# Side-chain swaps in an antibody Fv against a DUF2188 protein

A binder for this site on the DUF2188 domain-containing protein from Actinomycetes faces a mixed chemical surface. Acidic and basic side chains lie among hydrophobic ones on a set of strands and loops, so a group that suits one residue may be a poor neighbour for the next. All structures and binding effects described here come from computational prediction, not from laboratory measurement.

Target sequence: MSERHVVPDRATGGGWKVTGADSAESQTATQADAIDEAEQELRHSGGGELLIHGLRGQVCDKRLVQSRTEEA

Starting Fv: VH: EVQLVQSGAEVKKPGSSVKVSCKASGGTFSSSAISWVRQAPGQGLEWMGGILPYFGTANYAQKFQGRVTITADESTSTAYMELSSLRSEDTAVYYCARVLFTITGTDEVSWGQGTLVTVSS VL: NFMLTQPHSVSESPGKTVTISCTRSSGDIGSYMVYWYQQRPGSAPTTVIYRRDKRASGVPDRFSGSIDSSSNSASLTISGLKTEDEADYYCQSTKRFISDSVFGGGTKLTVL

The predicted pose of the binder on its target:
Amino acid sequence: MSERHVVPDRATGGGWKVTGADSAESQTATQADAIDEAEQELRHSGGGELLIHGLRGQVCDKRLVQSRTEEA
Amino acid sequence: EVQLVQSGAEVKKPGSSVKVSCKASGGTFSSSAISWVRQAPGQGLEWMGGILPYFGTANYAQKFQGRVTITADESTSTAYMELSSLRSEDTAVYYCARVLFTITGTDEVSWGQGTLVTVSS
Amino acid sequence: NFMLTQPHSVSESPGKTVTISCTRSSGDIGSYMVYWYQQRPGSAPTTVIYRRDKRASGVPDRFSGSIDSSSNSASLTISGLKTEDEADYYCQSTKRFISDSVFGGGTKLTVL
Repeated sequence: MSERHVVPDRATGGGWKVTGADSAESQTATQADAIDEAEQELRHSGGGELLIHGLRGQVCDKRLVQSRTEEA
Repeated sequence: EVQLVQSGAEVKKPGSSVKVSCKASGGTFSSSAISWVRQAPGQGLEWMGGILPYFGTANYAQKFQGRVTITADESTSTAYMELSSLRSEDTAVYYCARVLFTITGTDEVSWGQGTLVTVSS
Repeated sequence: NFMLTQPHSVSESPGKTVTISCTRSSGDIGSYMVYWYQQRPGSAPTTVIYRRDKRASGVPDRFSGSIDSSSNSASLTISGLKTEDEADYYCQSTKRFISDSVFGGGTKLTVL
């Protein structure tokens, strides 16, 4: 199972990004958009855990994302 | 050490309101999810609602929608649950519970000691 | 909007194994967090299992949690039953946010 993080993107001055070992490291303007992207990445990479960070870097939410797996 | 300390027992009349506090120590308060759960005498645990203090967003069980308000104050590391229009069937022990998120993926879950609220005429 | 269904009671002899089920009425249980709690009479609940299958600190390894996607259920399994395991056991599962949750009705475990 993979792990992804949604973190503030300090380099863009107010943006957000998705990180993780195999992440595309997408950048977004809003935290909500980064969360959606991270969930989609996890669905396509076998599922896993999403850690959502607040503006001070603290983990403020965790979710379990199930893979986009066919039946069987 | 993570601890949740709740306010003391209360005796209330029907139609009034009660506000129970839950002070958290240990860990970063904004790294928490706080739930309020009650237990009437001889009954099971009943989820009332919860809050993510970082976002300030609360969710409520449908049964309590309109009567319950859950808030959090980061400056005092305290969550509150207020239940209005009290009835005798609201007599219960009210618990707060906290899931403390960690970077390592191990979450800590703790329970307050409970607050007895007795509603009698 | 969903419900969690547990058996009202289970019983088993010391040294044996018991499994307490928790069936989710809608939504794939594998997509959500699941917690298990133990409550002895007169006491606040304590956490046994968090995040579906992780034991809380101090919980013996004879307690285990699991998910069965085909029945859309979680299970708490207690092996090597001891008399001190006699308690009420509750499951909890969440929606997308952990602050939006439901408890099962509870299961009374009797150790005979």

Binder residues carry H: for the heavy chain or L: for the light chain, and target residues have no prefix. Numbering is sequential along each chain rather than by an antibody scheme. Each trial modifies the baseline, meaning the best design so far.

Trial 1. Benchmarked against the starting design, the variant with L:Gly30Ala and L:Met33Tyr in CDR-L1 ranks higher for predicted binding. Position 30 only grazes Leu64 with either residue. L:Met33 packs against Leu64, whereas the tyrosine spreads across Glu49, Lys62, Arg63 and Leu64 and hydrogen-bonds to Glu49. The backbone of H:Gly105 also gains a hydrogen bond to Lys62. A ring with a polar tip plausibly suits this mixed patch, but the paired swaps cannot be credited separately. Both enter the baseline.

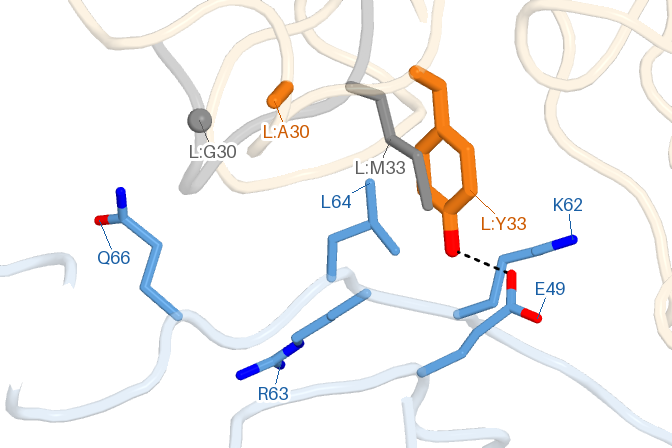
L:Met33Tyr and L:Gly30Ala, with old side chains in gray, new ones in orange, and target residues Glu49, Lys62, Arg63, Leu64 and Gln66 in blue. Here and below, any dashes link polar atoms that lie close in one sampled model; the discussion ignores those that don't recur across predictions.

Trial 2. The predicted effect of H:Tyr54Arg with L:Arg52Asn on binding, judged against the baseline, is a large reduction. H:Tyr54, in CDR-H2, rests on Gly54 and Cys60 and hydrogen-bonds to the Leu55 backbone, while L:Arg52, in CDR-L2, hardly reaches Leu64. The variant cannot be placed reliably on the target, so its contacts are unknown. Losing the tyrosine is the likelier cause, although this trial does not isolate it. Neither swap is kept.

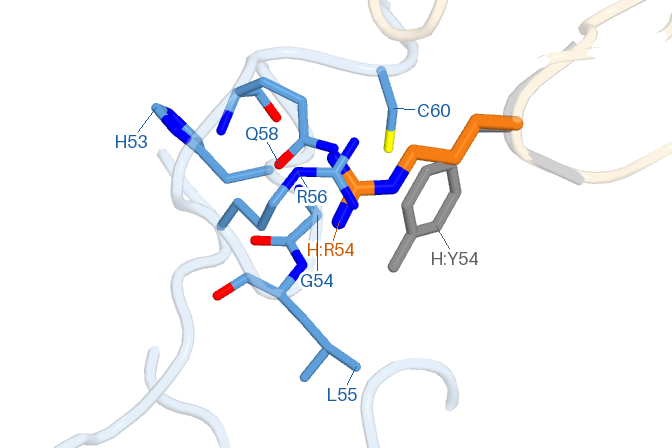
H:Tyr54Arg, with the variant laid onto the earlier pose, near Gly54, Leu55, Arg56 and Cys60.

Trial 3. With L:Tyr33Asn in CDR-L1, modelled binding is about level with the baseline. The small amide gives up the tyrosine's packing and its bond to Glu49, and merely brushes Leu64. Other contacts shift: the H:Thr102 backbone bonds to Lys62 and H:Ile103 meets Val59, while the salt bridge from H:Glu74 to Arg56 is among the losses. These changes may offset one another, and the tyrosine's broad contact appears dispensable. The baseline keeps tyrosine.

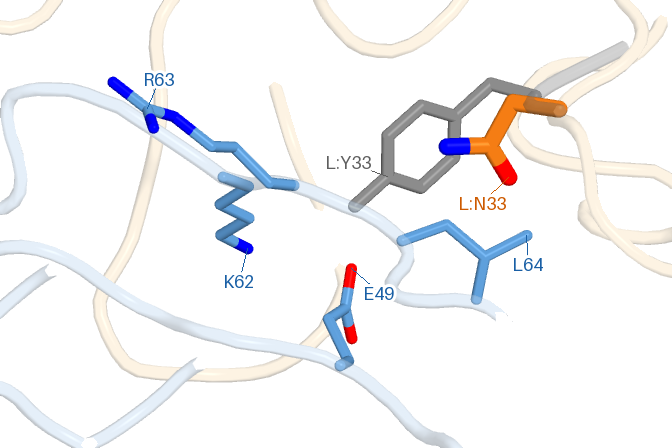
L:Tyr33Asn beside Glu49, Lys62, Arg63 and Leu64.

Trial 4. H:Ser31Gly, in CDR-H1, leaves the binder's predicted hold on the target looser. Serine hydrogen-bonds to the backbone of Val59, whereas glycine has no side chain and makes only glancing contact with Val59 and Cys60. The missing bond probably accounts for the drop, perhaps along with greater loop flexibility. Serine stays.

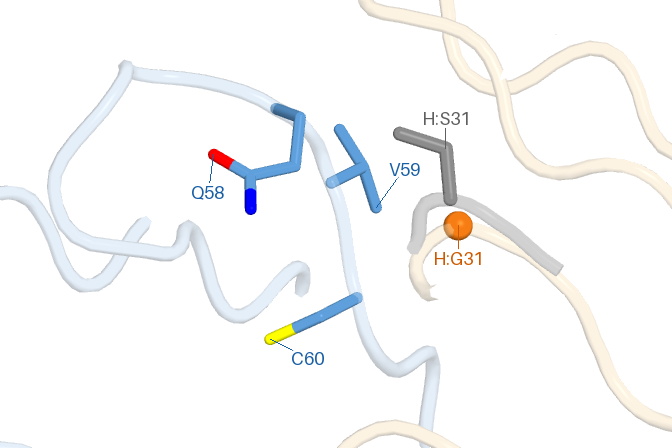
H:Ser31Gly beside Gln58, Val59 and Cys60.

Trial 5. The swap H:Tyr54Leu, in CDR-H2, is computed to be strongly unfavorable for binding. No dependable pose emerges to compare with the tyrosine's contacts at Gly54, Leu55 and Cys60. Leucine is hydrophobic but has neither a flat ring nor a hydroxyl, and since it is the only change, hydrophobicity alone seems insufficient here. The baseline is unchanged.

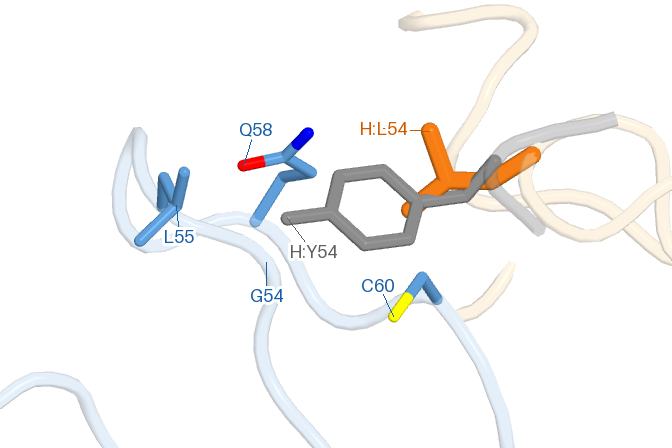
H:Tyr54Leu with Gly54, Leu55, Gln58 and Cys60.

Trial 6. Set against the baseline, the L:Phe97Ser variant ranks higher for predicted binding. The phenylalanine in CDR-L3 lies against Arg63, while serine leaves that contact and only skims Asp61. Elsewhere, H:Ile103 gains packing with His53, L:Tyr33 bonds to the Arg63 backbone, and H:Thr102 replaces H:Gly105 in making a backbone hydrogen bond to Lys62. Removing a bulky ring may let the neighbouring loops settle more favorably, so a side chain that touches the target is not necessarily helping. The swap is carried forward.

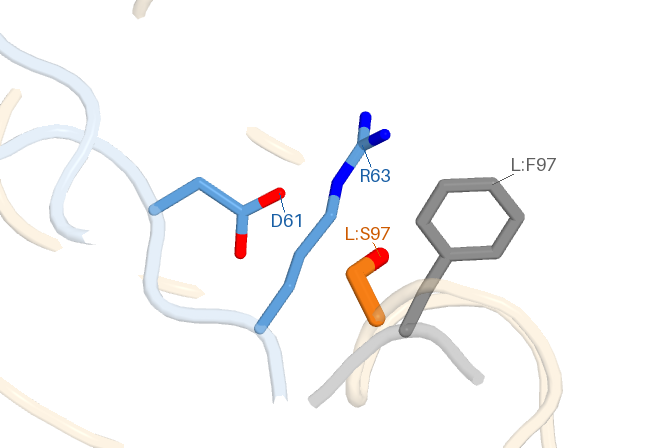
L:Phe97Ser beside Asp61 and Arg63.

Trial 7. The modelled effect of H:Tyr54Leu on binding, judged against the new baseline, is a large reduction. This time there is a pose to inspect. Leucine retains contact with Cys60 but loses both the packing against Gly54 and the bond to the Leu55 backbone. H:Phe55 also parts from Gln31, and H:Ile103 from His53. Glycine leaves the target's backbone exposed, and a flat ring probably fits that surface better than a branched side chain does. Tyrosine stays.

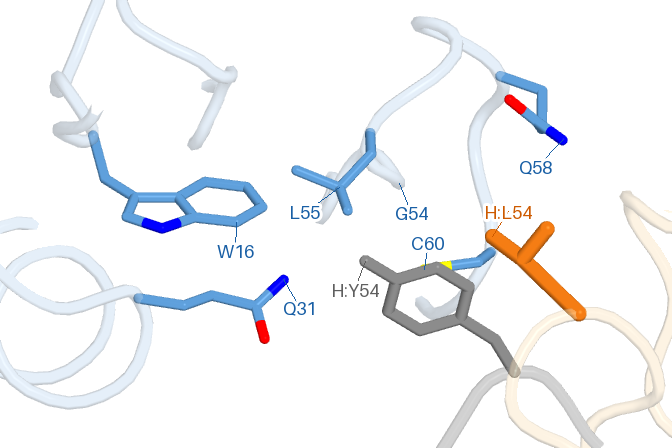
H:Tyr54Leu among Trp16, Gln31, Gly54, Leu55, Gln58 and Cys60.

Trial 8. With H:Ile103Ala in CDR-H3, predicted binding is essentially flat. Isoleucine packs against His53, while alanine makes only marginal contact with Leu51 and Val59. H:Asp107 also loses its packing against Lys62. These contacts apparently contribute little on balance, and the baseline stands.

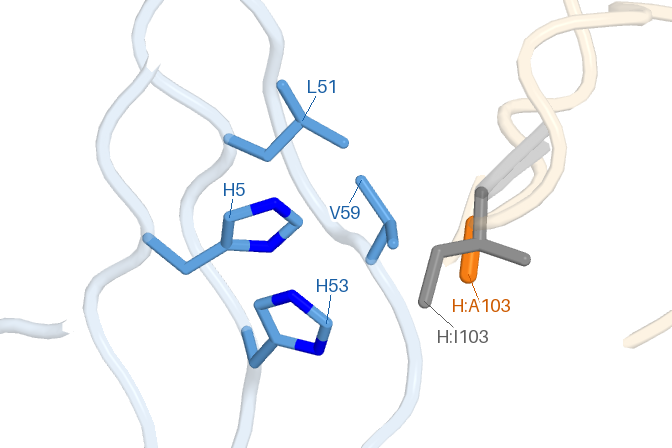
H:Ile103Ala near His5, Leu51, His53 and Val59.

Trial 9. L:Ser31Phe, in CDR-L1, leaves the expected hold on the target about as it was. Serine lies against Gln66 and hydrogen-bonds to it through both backbone and side chain. Phenylalanine instead packs against Met1, Gln66 and Glu70. L:Asp28 loses its own bond to Gln66, and L:Tyr33 loses its Glu49 packing and its bond to the Arg63 backbone. The new packing seems only to repay these losses, and the swap is not kept.

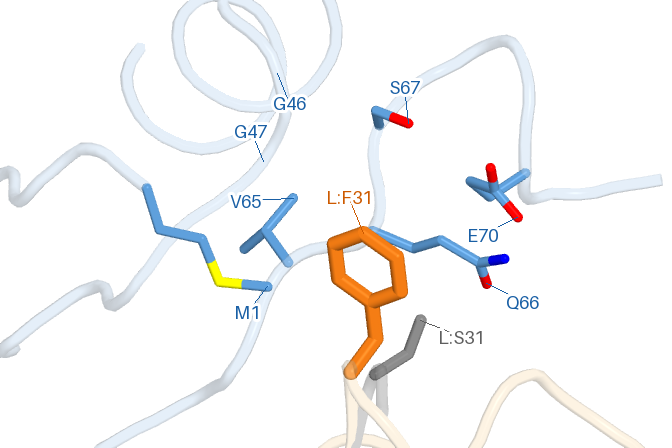
L:Ser31Phe, with the old binder laid onto the new pose, near Met1, Gly47, Val65, Gln66 and Glu70.

Trial 10. The swap L:Ser31Trp is predicted to be favorable for binding. It gives up the same hydrogen bonds and Glu49 packing as phenylalanine does, but its indole lies against Gly47 and Val65 as well as Met1 and Gln66. H:Ile103 also picks up His5. Because phenylalanine brings no gain, aromatic character alone is an unlikely explanation. The larger ring system may cover enough of this patch to outweigh the lost bonds. Tryptophan joins the baseline.

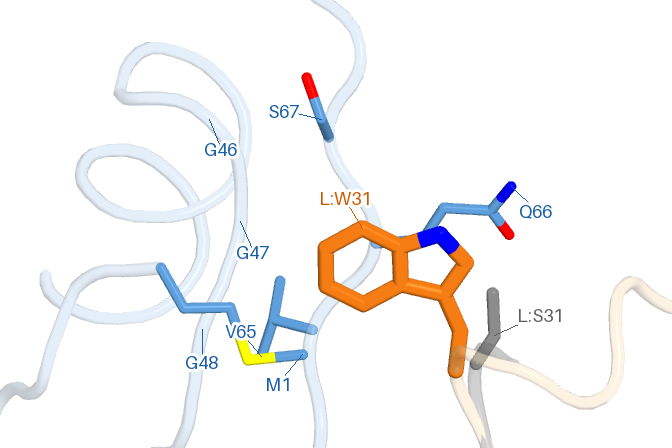
L:Ser31Trp, with the old binder laid onto the new pose, near Met1, Gly47, Val65 and Gln66.

Trial 11. Compared with the baseline, the L:Tyr32Phe variant ranks about equally for computed binding. Either ring at this CDR-L1 position scarcely meets Leu64, so the hydroxyl appears to have no role at the interface. Tyrosine remains.

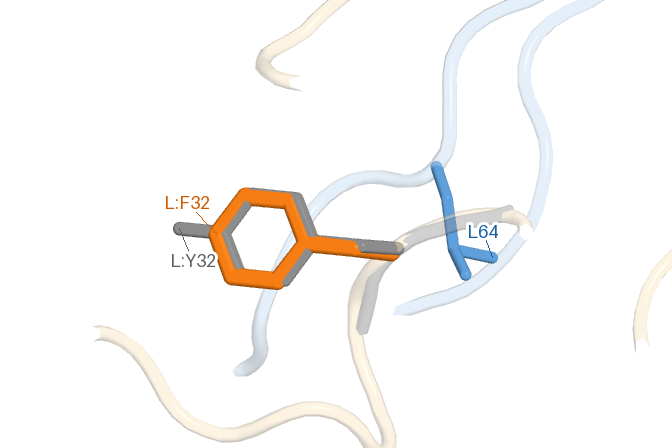
L:Tyr32Phe beside Leu64.

Trial 12. The predicted effect of L:Ala30Gly with L:Ser99Ala on binding is neutral. In CDR-L1, alanine grazes Met1 and Leu64, and glycine grazes only Leu64. Position 99, in CDR-L3, has no consistent target contact with either residue, although its neighbour L:Ile98 now packs against Lys62. Both swapped positions look peripheral, which suggests that the alanine from trial 1 matters little in this setting. Neither swap is adopted.

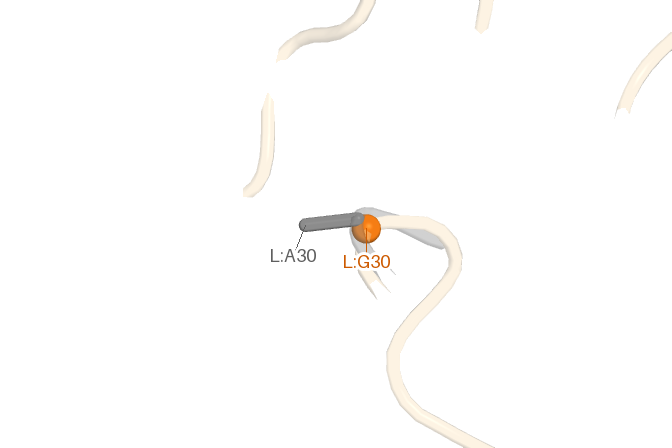
L:Ala30Gly, with no target residue near enough to be drawn.

Trial 13. With H:Thr102Glu in CDR-H3, modelled binding stays close to the baseline. Both residues hydrogen-bond to Lys62 through their backbone, which probably explains the tolerance. The added carboxylate finds no salt bridge, and H:Ile103 loses His5 at no evident cost. Threonine is retained.

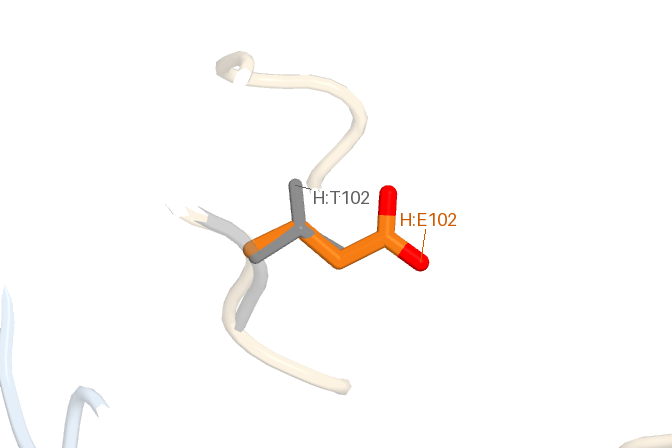
H:Thr102Glu, with no target residue within drawing range.

Trial 14. H:Thr102Ala leaves the predicted hold on the target much as it was. The backbone bond to Lys62 again survives the change of side chain. L:Tyr33 regains its bond to the Arg63 backbone, while H:Ile103 loses His5 and H:Tyr54 loses its bond to Leu55. Tolerance of that loss hints that H:Tyr54 offers more than its hydrogen bond. The baseline is unchanged.

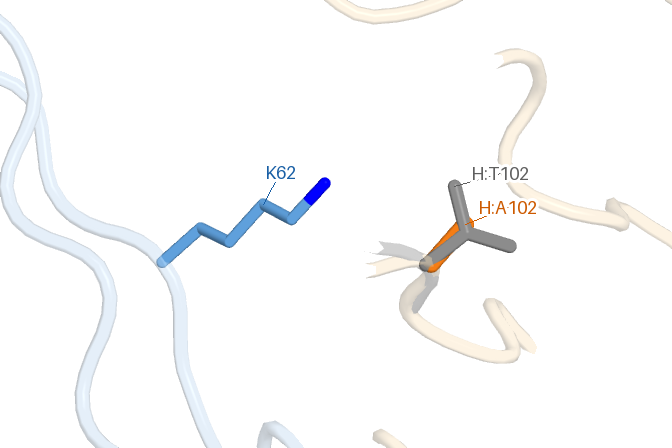
H:Thr102Ala beside Lys62.

Trial 15. Together, H:Leu52Asp and H:Asp107Glu are computed to be strongly unfavorable for binding. In CDR-H2, a leucine that packs against Asp61 gives way to a carboxylate close to that negative charge. In CDR-H3, aspartate packs against Lys62 and forms a salt bridge with it, whereas the longer glutamate hardly engages it. Nearby, H:Tyr54 trades its Leu55 bond for contacts with Gln31, and H:Phe55 moves from Gln31 and Cys60 to Ile52. Charge repulsion and the lost salt bridge are both plausible causes, and this trial cannot separate them. Neither swap is kept.

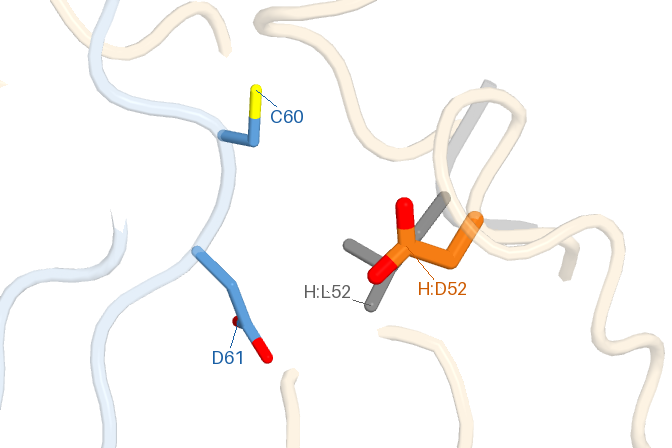
H:Leu52Asp beside Cys60 and Asp61.

The best design of the series is the baseline set in trial 10, which carries L:Gly30Ala, L:Ser31Trp, L:Met33Tyr and L:Phe97Ser. It ranks far above the start for predicted binding, and its interface is modelled with confidence.

Its sequence: VH: EVQLVQSGAEVKKPGSSVKVSCKASGGTFSSSAISWVRQAPGQGLEWMGGILPYFGTANYAQKFQGRVTITADESTSTAYMELSSLRSEDTAVYYCARVLFTITGTDEVSWGQGTLVTVSS VL: NFMLTQPHSVSESPGKTVTISCTRSSGDIAWYYVYWYQQRPGSAPTTVIYRRDKRASGVPDRFSGSIDSSSNSASLTISGLKTEDEADYYCQSTKRSISDSVFGGGTKLTVL

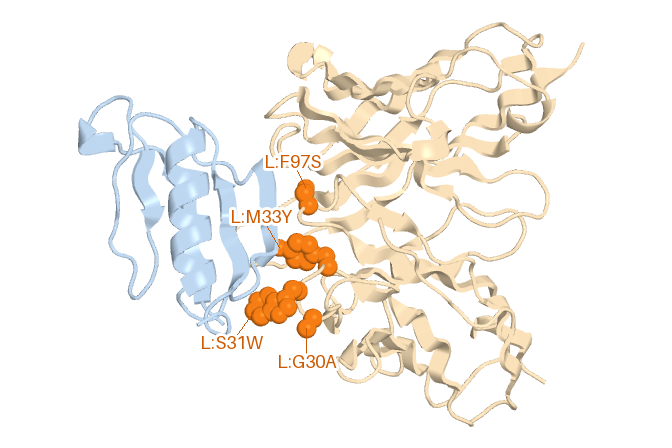
The whole final complex, with the target in pale blue, the binder in pale orange, and side chains that differ from the start as orange spheres.

Against this target, the predictions favor a binder that follows the stretch from Gln58 to Gln66 with aromatic packing and well-placed polar groups. In the heavy chain, the clearest preferences are H:Tyr54, with its ring against Gly54 and Cys60, and H:Ser31, with its hydroxyl at the Val59 backbone. Uncharged H:Leu52 beside Asp61 and the short acid H:Asp107 at Lys62 are supported as a pair. H:Phe55 and H:Phe101 add packing, and L:Arg51 and L:Arg96 form salt bridges with Glu49 and Glu39 respectively, although no trial tests these residues.

In the light chain, the predictions favor a large indole at L:31 and a small serine over phenylalanine at L:97. Tyrosine fits at L:33, but asparagine does about as well. H:102, H:103, L:30, L:32 and L:99 tolerate the swaps tried. The changes to avoid, on these predictions, are replacing the ring at H:54, removing the side chain at H:31, and combining an acid next to Asp61 with a longer one at Lys62.